Biochemist: A proline sits in a strand near the start of our target, NADPH-dependent 7-cyano-7-deazaguanine reductase, offering a small nonpolar ring for a binder to cover.

The target sequence is: MADIKILETFPNPAPARDYVIEHTHHEFTSVCPITGHPDFADITVRYVADKICVELKSLKLYFHAYRNEGIFFEAVTNRICDDLGKVLNPRSLMVISEWKARGGFTSRITAEWKRKRKS

The starting 90-residue minibinder is: GKWSIMIIGKDDDGEEVAQANIFIDEDAQKVLVIAVRDDDESKKLKKRAEKFVKKYLKGKKITDELILELRKELKKELDEKYEYVLHKHQ

Predicted complex (target, then binder):
Amino acid sequence: MADIKILETFPNPAPARDYVIEHTHHEFTSVCPITGHPDFADITVRYVADKICVELKSLKLYFHAYRNEGIFFEAVTNRICDDLGKVLNPRSLMVISEWKARGGFTSRITAEWKRKRKS
Amino acid sequence: GKWSIMIIGKDDDGEEVAQANIFIDEDAQKVLVIAVRDDDESKKLKKRAEKFVKKYLKGKKITDELILELRKELKKELDEKYEYVLHKHQ
């Protein structure tokens, strides 16, 4: 089961730069909550780190934890975005999912994480 | 090896209100504590954790066993209701 605690981090090695990190996982799968059939996607995580970065092996394990999760495309894309945003507190974060064709449709869903304003 | 402890501060309702991460490089014998969020609660958490970790490790060789005990001692020192997620990195 997917859990934010799977995600490991390491200190940003270049915090003075706004460099873009893009990770694409080509083997994402989850379960359609209606039919019980597997769905397949490419998941792209694109972010500018602030203080910490996500460790890539843990990100793979985090994605793998969804493989038996009954979850809609929209829900899983936003959940990944929220989880990564909470763990990393990045300067910017976008999660893009691209789903294999089903029923004559392909789907591409983009979730953007925004920092809360300082109060 | 390299270790981290992700500390997630929670209020009485279980809502995450603070986060600070401890990074430990056993080979280099170095520790780094980062307030992950910019809010006051995360800055306070970082300061408390950093002070305790520096005191706890002073004069000691950092080992796997000491890091496992450090997580336990952090829980006692800071707050029992917080989450203390330990990771050993490759």

Structural biologist: That is the target's Pro11, which lies with Ile52 against the binder's strands. Every structure and binding effect we discuss is computed, not measured.

Biochemist: The first step is E16Q, in the binder's second strand, where Glu16 has no steady target contact. I need something at least as good as the starting design. Does it clear that bar?

Structural biologist: Yes, and it is predicted to surpass it by far. Gln16 only grazes the target's Lys86, so contacts don't explain the gain. This becomes the parent sequence, the best so far, on which we build.

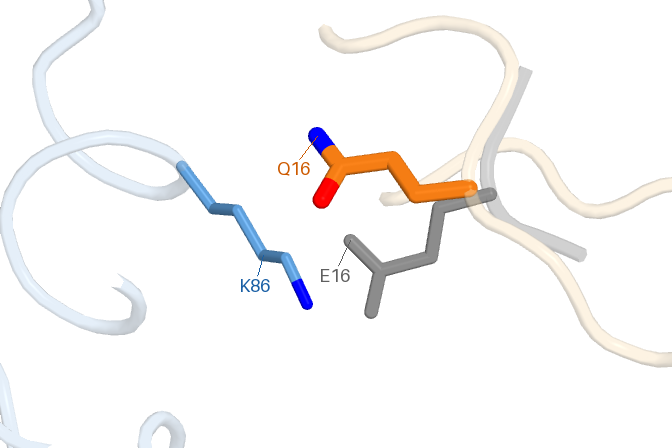
E16Q near target Lys86, with the old side chain gray, the new one orange and the target blue. Each close-up shows one of several predicted models, with close polar atoms joined by dashes; the text counts only contacts that most of the models share.

Biochemist: Next come M6F, F23T and A35D, in the first three strands. Met6 brushes target Leu7 and Val87, Phe23 covers Thr9, Phe10, Pro11 and Ile52, and Ala35 has a backbone hydrogen bond to Lys51. Tell me whether they affect binding.

Structural biologist: They seem to: predicted binding weakens greatly, and no reliable pose emerges. Losing the aromatic cover is a plausible cause, but the substitutions can't be separated.

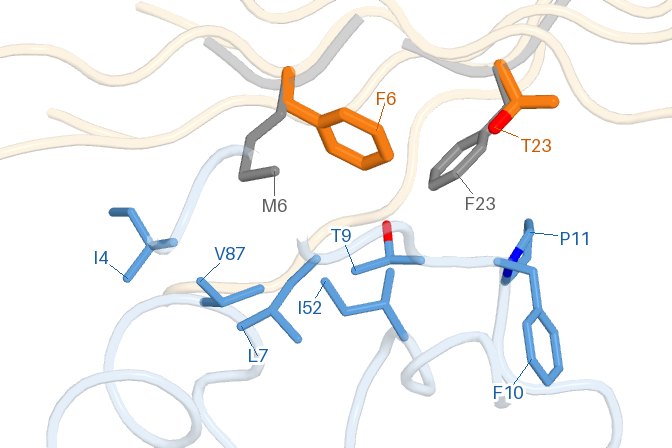
M6F and F23T laid onto the parent's pose, near target Leu7, Pro11, Ile52 and Val87.

Biochemist: Strand residues Asn21 and His89 hydrogen-bond to target Thr9 and Glu8 respectively, while Ile34 rests on Pro11 and Lys51. Do N21L, I34V and H89N push affinity up or down?

Structural biologist: Far down, in the prediction. Leu21 reaches Ile52 but gives up the hydrogen bond, the shorter Val34 misses Pro11, and Asn89 scarcely meets Glu8. Any of these losses could contribute.

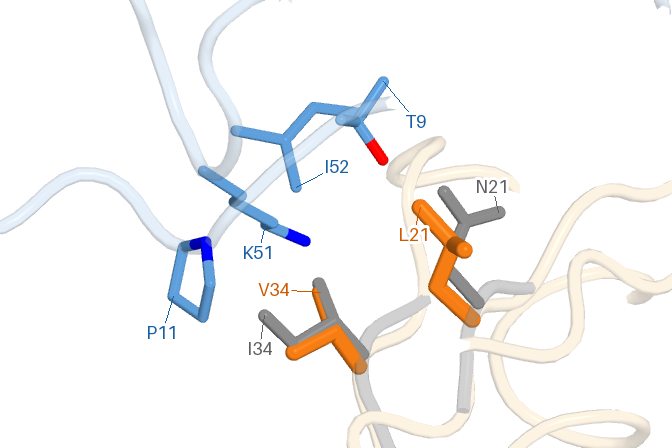
I34V and N21L beside target Thr9, Pro11, Lys51 and Ile52.

Biochemist: Ile8, in the first strand, grazes target Ile4. In the fourth, Glu83 forms a salt bridge with Lys5, and His89 leans on and bonds to Glu8. Would I8L, E83D and H89K help or hurt?

Structural biologist: They are predicted to help. Leu8 nestles against Ile4 and Lys5, Asp83 keeps the salt bridge, and Lys89 hydrogen-bonds to the Thr9 backbone. Better packing and the new bond may both matter, though no substitution can claim the credit alone. All three enter the parent sequence.

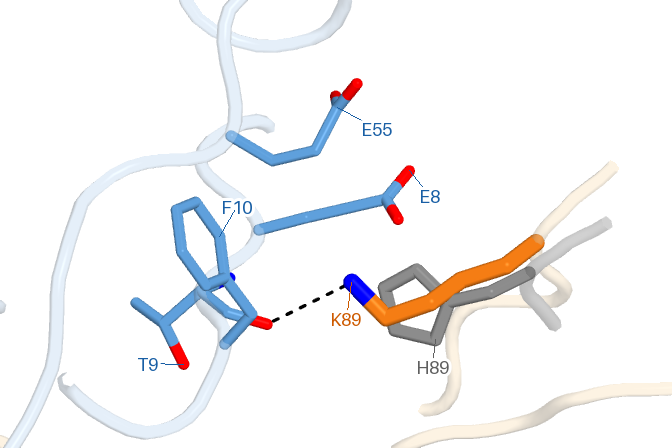
H89K near target Glu8, Thr9, Phe10 and Glu55.

Biochemist: Does K89Y, replacing the lysine that bonds to the target's Thr9 backbone, sacrifice binding strength?

Structural biologist: No, predicted strength is preserved. Tyr89 makes the same bond and also lies against Glu8, so a positive charge seems unnecessary here. Without a gain, Lys89 stays.

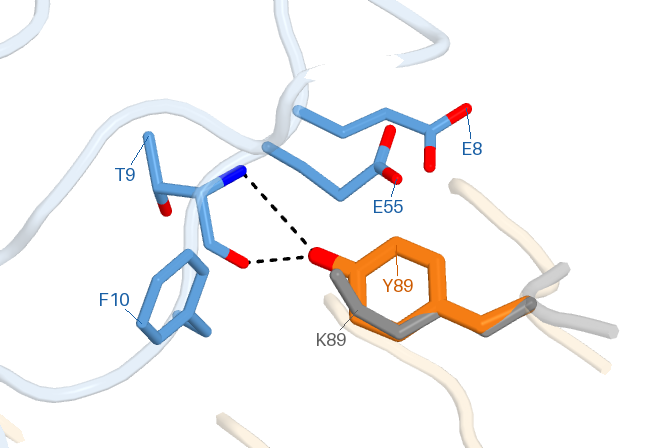
K89Y near target Glu8, Thr9, Phe10 and Glu55.

Biochemist: Glu15, in the second strand, lies along target Lys86 and forms a salt bridge with it. Would an E15R variant lose grip?

Structural biologist: Yes, its modelled grip loosens sharply. Arg15 finds no steady partner, and the binder's Ile34 loses touch with Ile52. Reversing the charge probably turns attraction to Lys86 into repulsion.

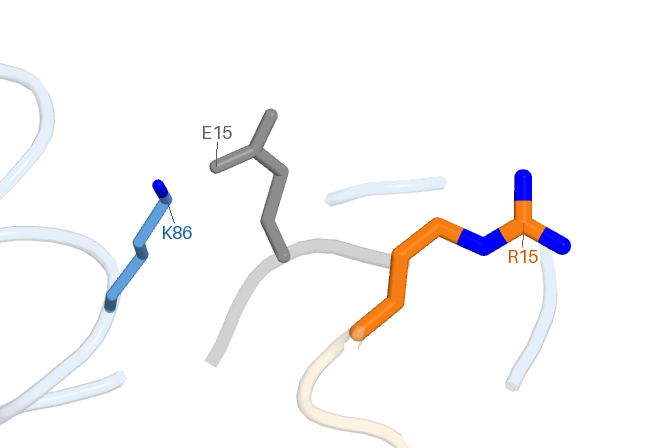
E15R beside target Lys86.

Biochemist: Now L8W, N21Q and I34Q. Leu8 contacts target Ile4 and Lys5, Asn21 bonds to Thr9, and Ile34 covers Pro11, Lys51 and Ile52. Is this variant at least as good as the parent sequence?

Structural biologist: No, it is predicted to fall far short. Trp8 additionally reaches Val87 and Gln21 keeps its bond, but Gln34 only skims its neighbours. I suspect a polar amide suits that largely nonpolar patch poorly, though this step doesn't isolate it.

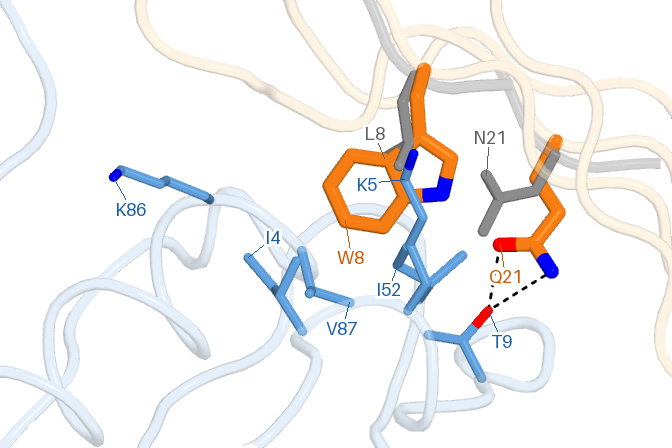
L8W and N21Q among target Ile4, Lys5, Thr9 and Val87.

Biochemist: Asp38, in a binder loop, pairs with target Lys51 but sits near the like-charged Asp50. Tell me whether D38L affects binding.

Structural biologist: It doesn't appear to, in the prediction. Leu38 lightly touches Lys51, Asn89 and Arg115 of the target. Losing an attraction and a repulsion together may cancel out. We keep Asp38.

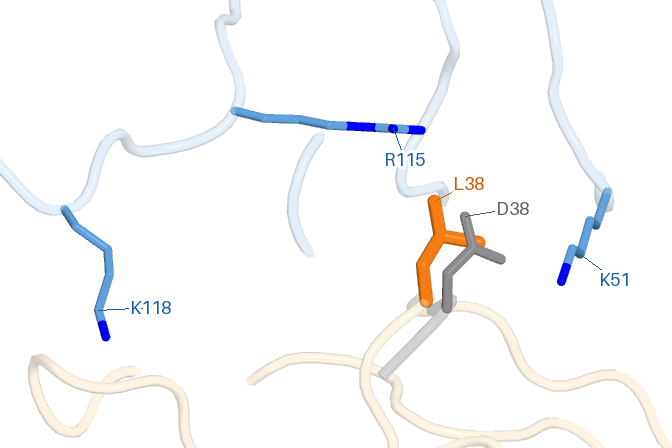
D38L near target Lys51, Arg115 and Lys118.

Biochemist: Ala18, in the second strand, shares a backbone-to-backbone hydrogen bond with target Lys86 and rests on Val87. I'd welcome your opinion on which way A18S pushes affinity.

Structural biologist: Neither direction, the model suggests. Ser18 retains both interactions, presumably because it is nearly as small. Ala18 remains.

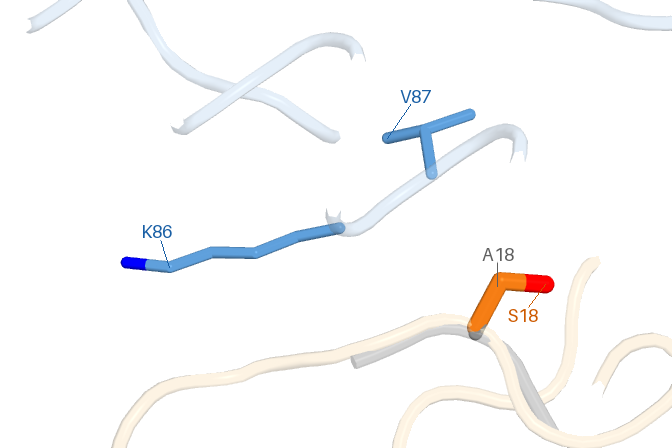
A18S beside target Lys86 and Val87.

Biochemist: Its neighbour Val17 leans on target Lys86. Would V17N help or hurt?

Structural biologist: Hurt, by the prediction. Asn17 has no lasting contact, and Ile34 again slips off Ile52. Valine favors strands and can sit against the hydrocarbon stem of a lysine, and asparagine is probably poorer at both.

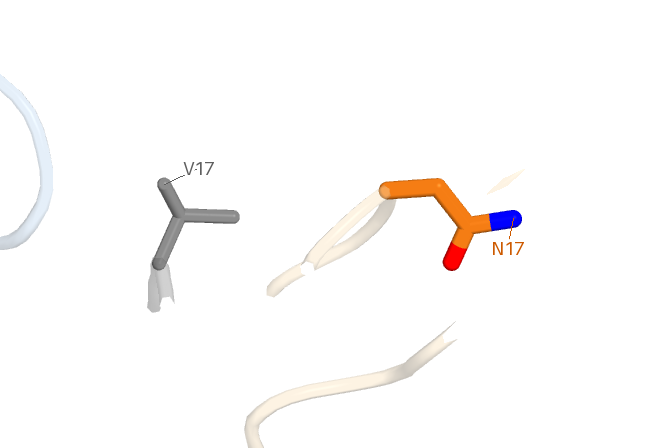
V17N, with the parent binder laid onto the variant's pose.

Biochemist: His87, in the fourth strand, bonds to the target's Lys5 backbone and lies against Glu8. Does H87Y sacrifice strength?

Structural biologist: No, computed strength holds. Tyr87 bonds to the backbones of Lys5 and Leu7 and touches both residues as well as Glu8. Either polar ring seems adequate, and the extra contacts bring no clear gain, so His87 stays.

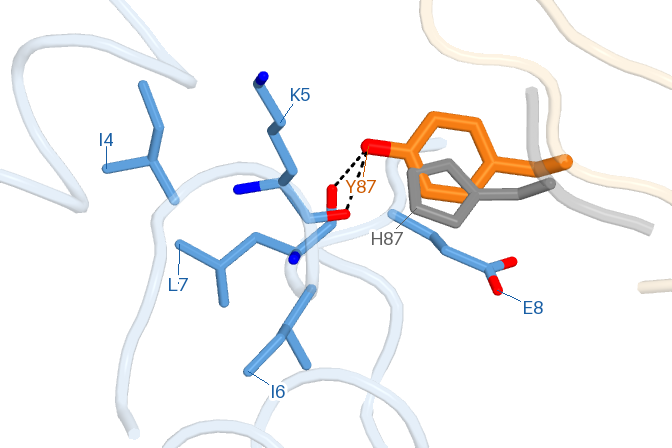
H87Y along target Lys5, Leu7 and Glu8.

Biochemist: If L8H replaced the leucine lying against target Ile4 and Lys5, would the binder lose grip?

Structural biologist: Yes, its grip is expected to loosen. His8 keeps Ile4 but loses Lys5. A flat, polar ring probably fits that surface less well than leucine.

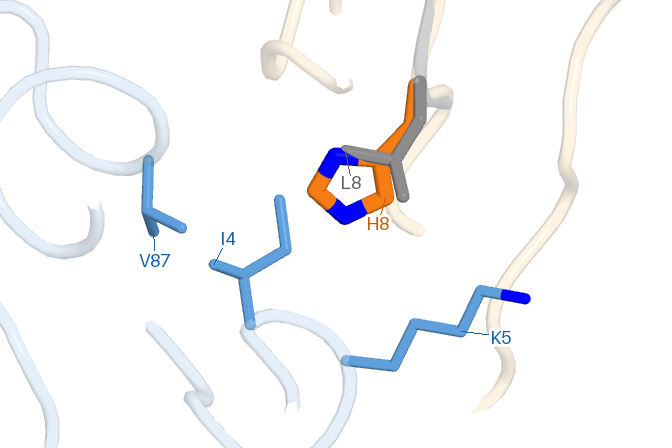
L8H near target Ile4, Lys5 and Val87.

Biochemist: Take L8I, V17S and R37K together. Leu8 contacts target Ile4 and Lys5, Val17 contacts Lys86, and Arg37, in a loop, brushes Asn89. Does this variant measure up to the parent sequence?

Structural biologist: No, its predicted binding falls short. Lys37 settles against the target's Asn89, but Ile8 trades its partners for Lys86, Ser17 has no steady contact, and Ile34 loses Ile52. That fits the earlier hints about positions 8 and 17 without singling out either.

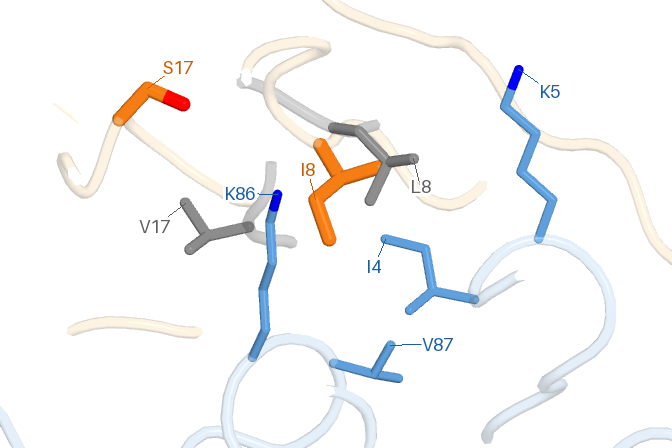
L8I and V17S near target Ile4, Lys5, Lys86 and Val87.

Biochemist: Ile34 covers target Pro11, Lys51 and Ile52, Lys89 bonds to the Thr9 backbone, and the terminal Gln90 has no steady partner. Do I34T, K89V and Q90T affect binding?

Structural biologist: They seem to: modelled binding weakens markedly. Thr34 holds only Lys51, Val89 merely skims Glu8 and Thr9, and Thr90 stays free. Elsewhere, the binder's Gln19 gains contact with Val87 while Phe23 loses Thr9. Uncovering Pro11 and Ile52 and dropping the hydrogen bond are both likely costs.

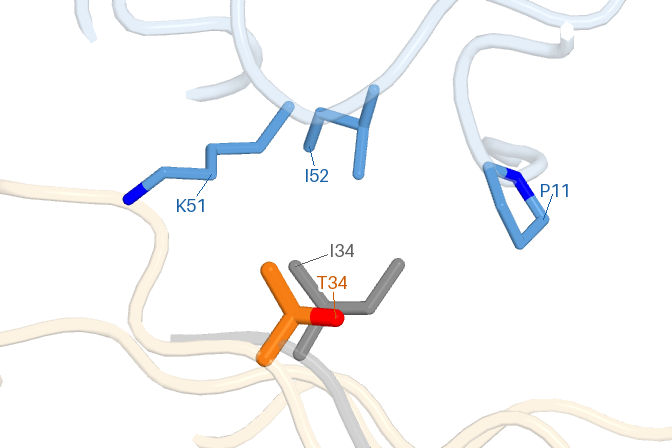
I34T beside target Pro11, Lys51 and Ile52.

Biochemist: Phe23 spans target Thr9, Phe10, Pro11 and Ile52. Does F23P alone move affinity up or down?

Structural biologist: Steeply down, as computed, with no dependable pose. Proline removes the broad ring and also the backbone NH that a strand uses for pairing, so the damage could be to the fold as well as the interface.

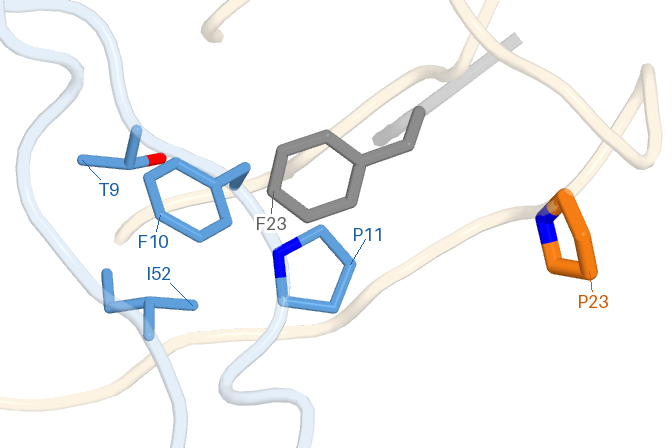
F23P laid onto the parent's pose, by target Thr9, Phe10, Pro11 and Ile52.

Biochemist: Back to Ala18, with its backbone bond to target Lys86 and its contact with Val87. Would A18Y help or hurt?

Structural biologist: It is predicted to hurt badly. Tyr18 still meets Val87, but the backbone bond disappears. Since serine is tolerated, bulk probably holds the two backbones apart.

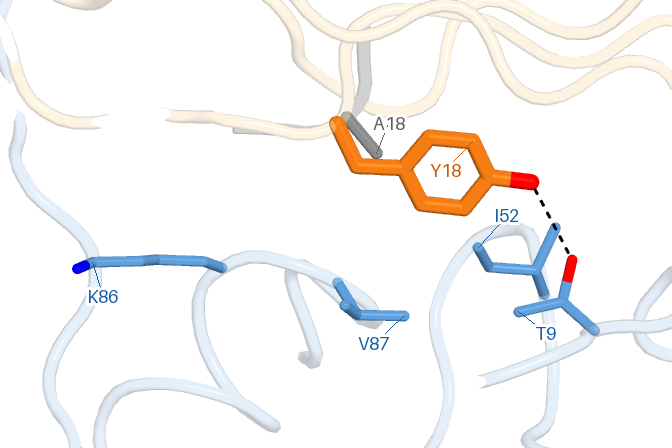
A18Y among target Thr9, Ile52, Lys86 and Val87.

Biochemist: Consider L8D, V17Y and V36W. Leu8 rests on target Ile4 and Lys5, and Val17 on Lys86. Val36, in a loop, touches Ile52 and has a backbone hydrogen bond to Asn89. Do these sacrifice strength?

Structural biologist: Yes, a great deal of predicted strength is lost, and the model can't place the binder confidently. A charge facing Ile4, or large rings replacing the valines, could be responsible.

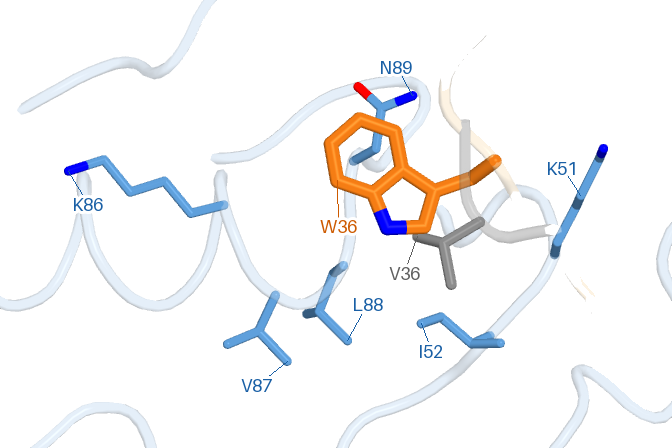
V36W near target Lys51, Ile52, Val87 and Asn89.

Biochemist: Which design is best overall?

Structural biologist: The parent sequence carrying I8L, E16Q, E83D and H89K. It is predicted to bind far better than the start, with a confidently modelled interface.

Its sequence is: GKWSIMILGKDDDGEQVAQANIFIDEDAQKVLVIAVRDDDESKKLKKRAEKFVKKYLKGKKITDELILELRKELKKELDEKYDYVLHKKQ

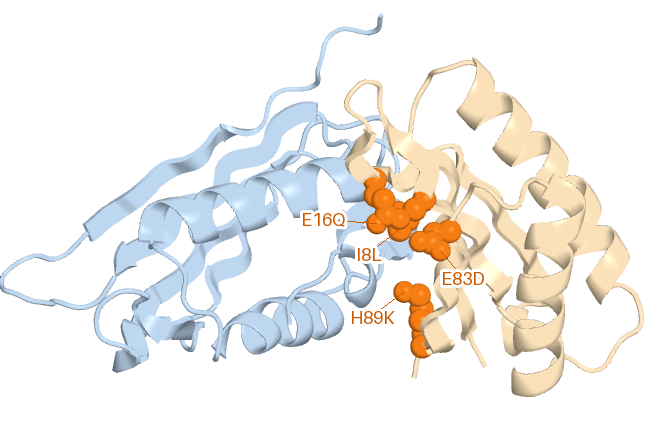
The final complex, with the target pale blue, the binder pale orange and side chains that differ from the start as orange spheres.

Biochemist: So what does this target want from a binder?

Structural biologist: The predictions favor nonpolar cover over its Pro11 and Ile52, supplied by the binder's Phe23 and Ile34 with Leu32 and Val36 alongside, though Ile34 is only ever changed in combination. Around target Lys86 and Val87, they favor an acid at binder position 15, valine at 17 and a small residue at 18 that lets the backbones bond. Glutamine beats glutamate at 16, for unclear reasons.

Along the target's early residues, they favor leucine at binder position 8 against Ile4 and Lys5, and side chains that hydrogen-bond to the target backbone: histidine or tyrosine at 87, lysine or tyrosine at 89. The best design also keeps Asp83 paired with Lys5 and Asn21 bonded to Thr9, while position 38 accepts aspartate or leucine.

They argue against a positive charge at 15, polar replacements at 8 or 17, bulk at 18 and proline at 23, and more tentatively against smaller or more polar side chains at 23 and 34.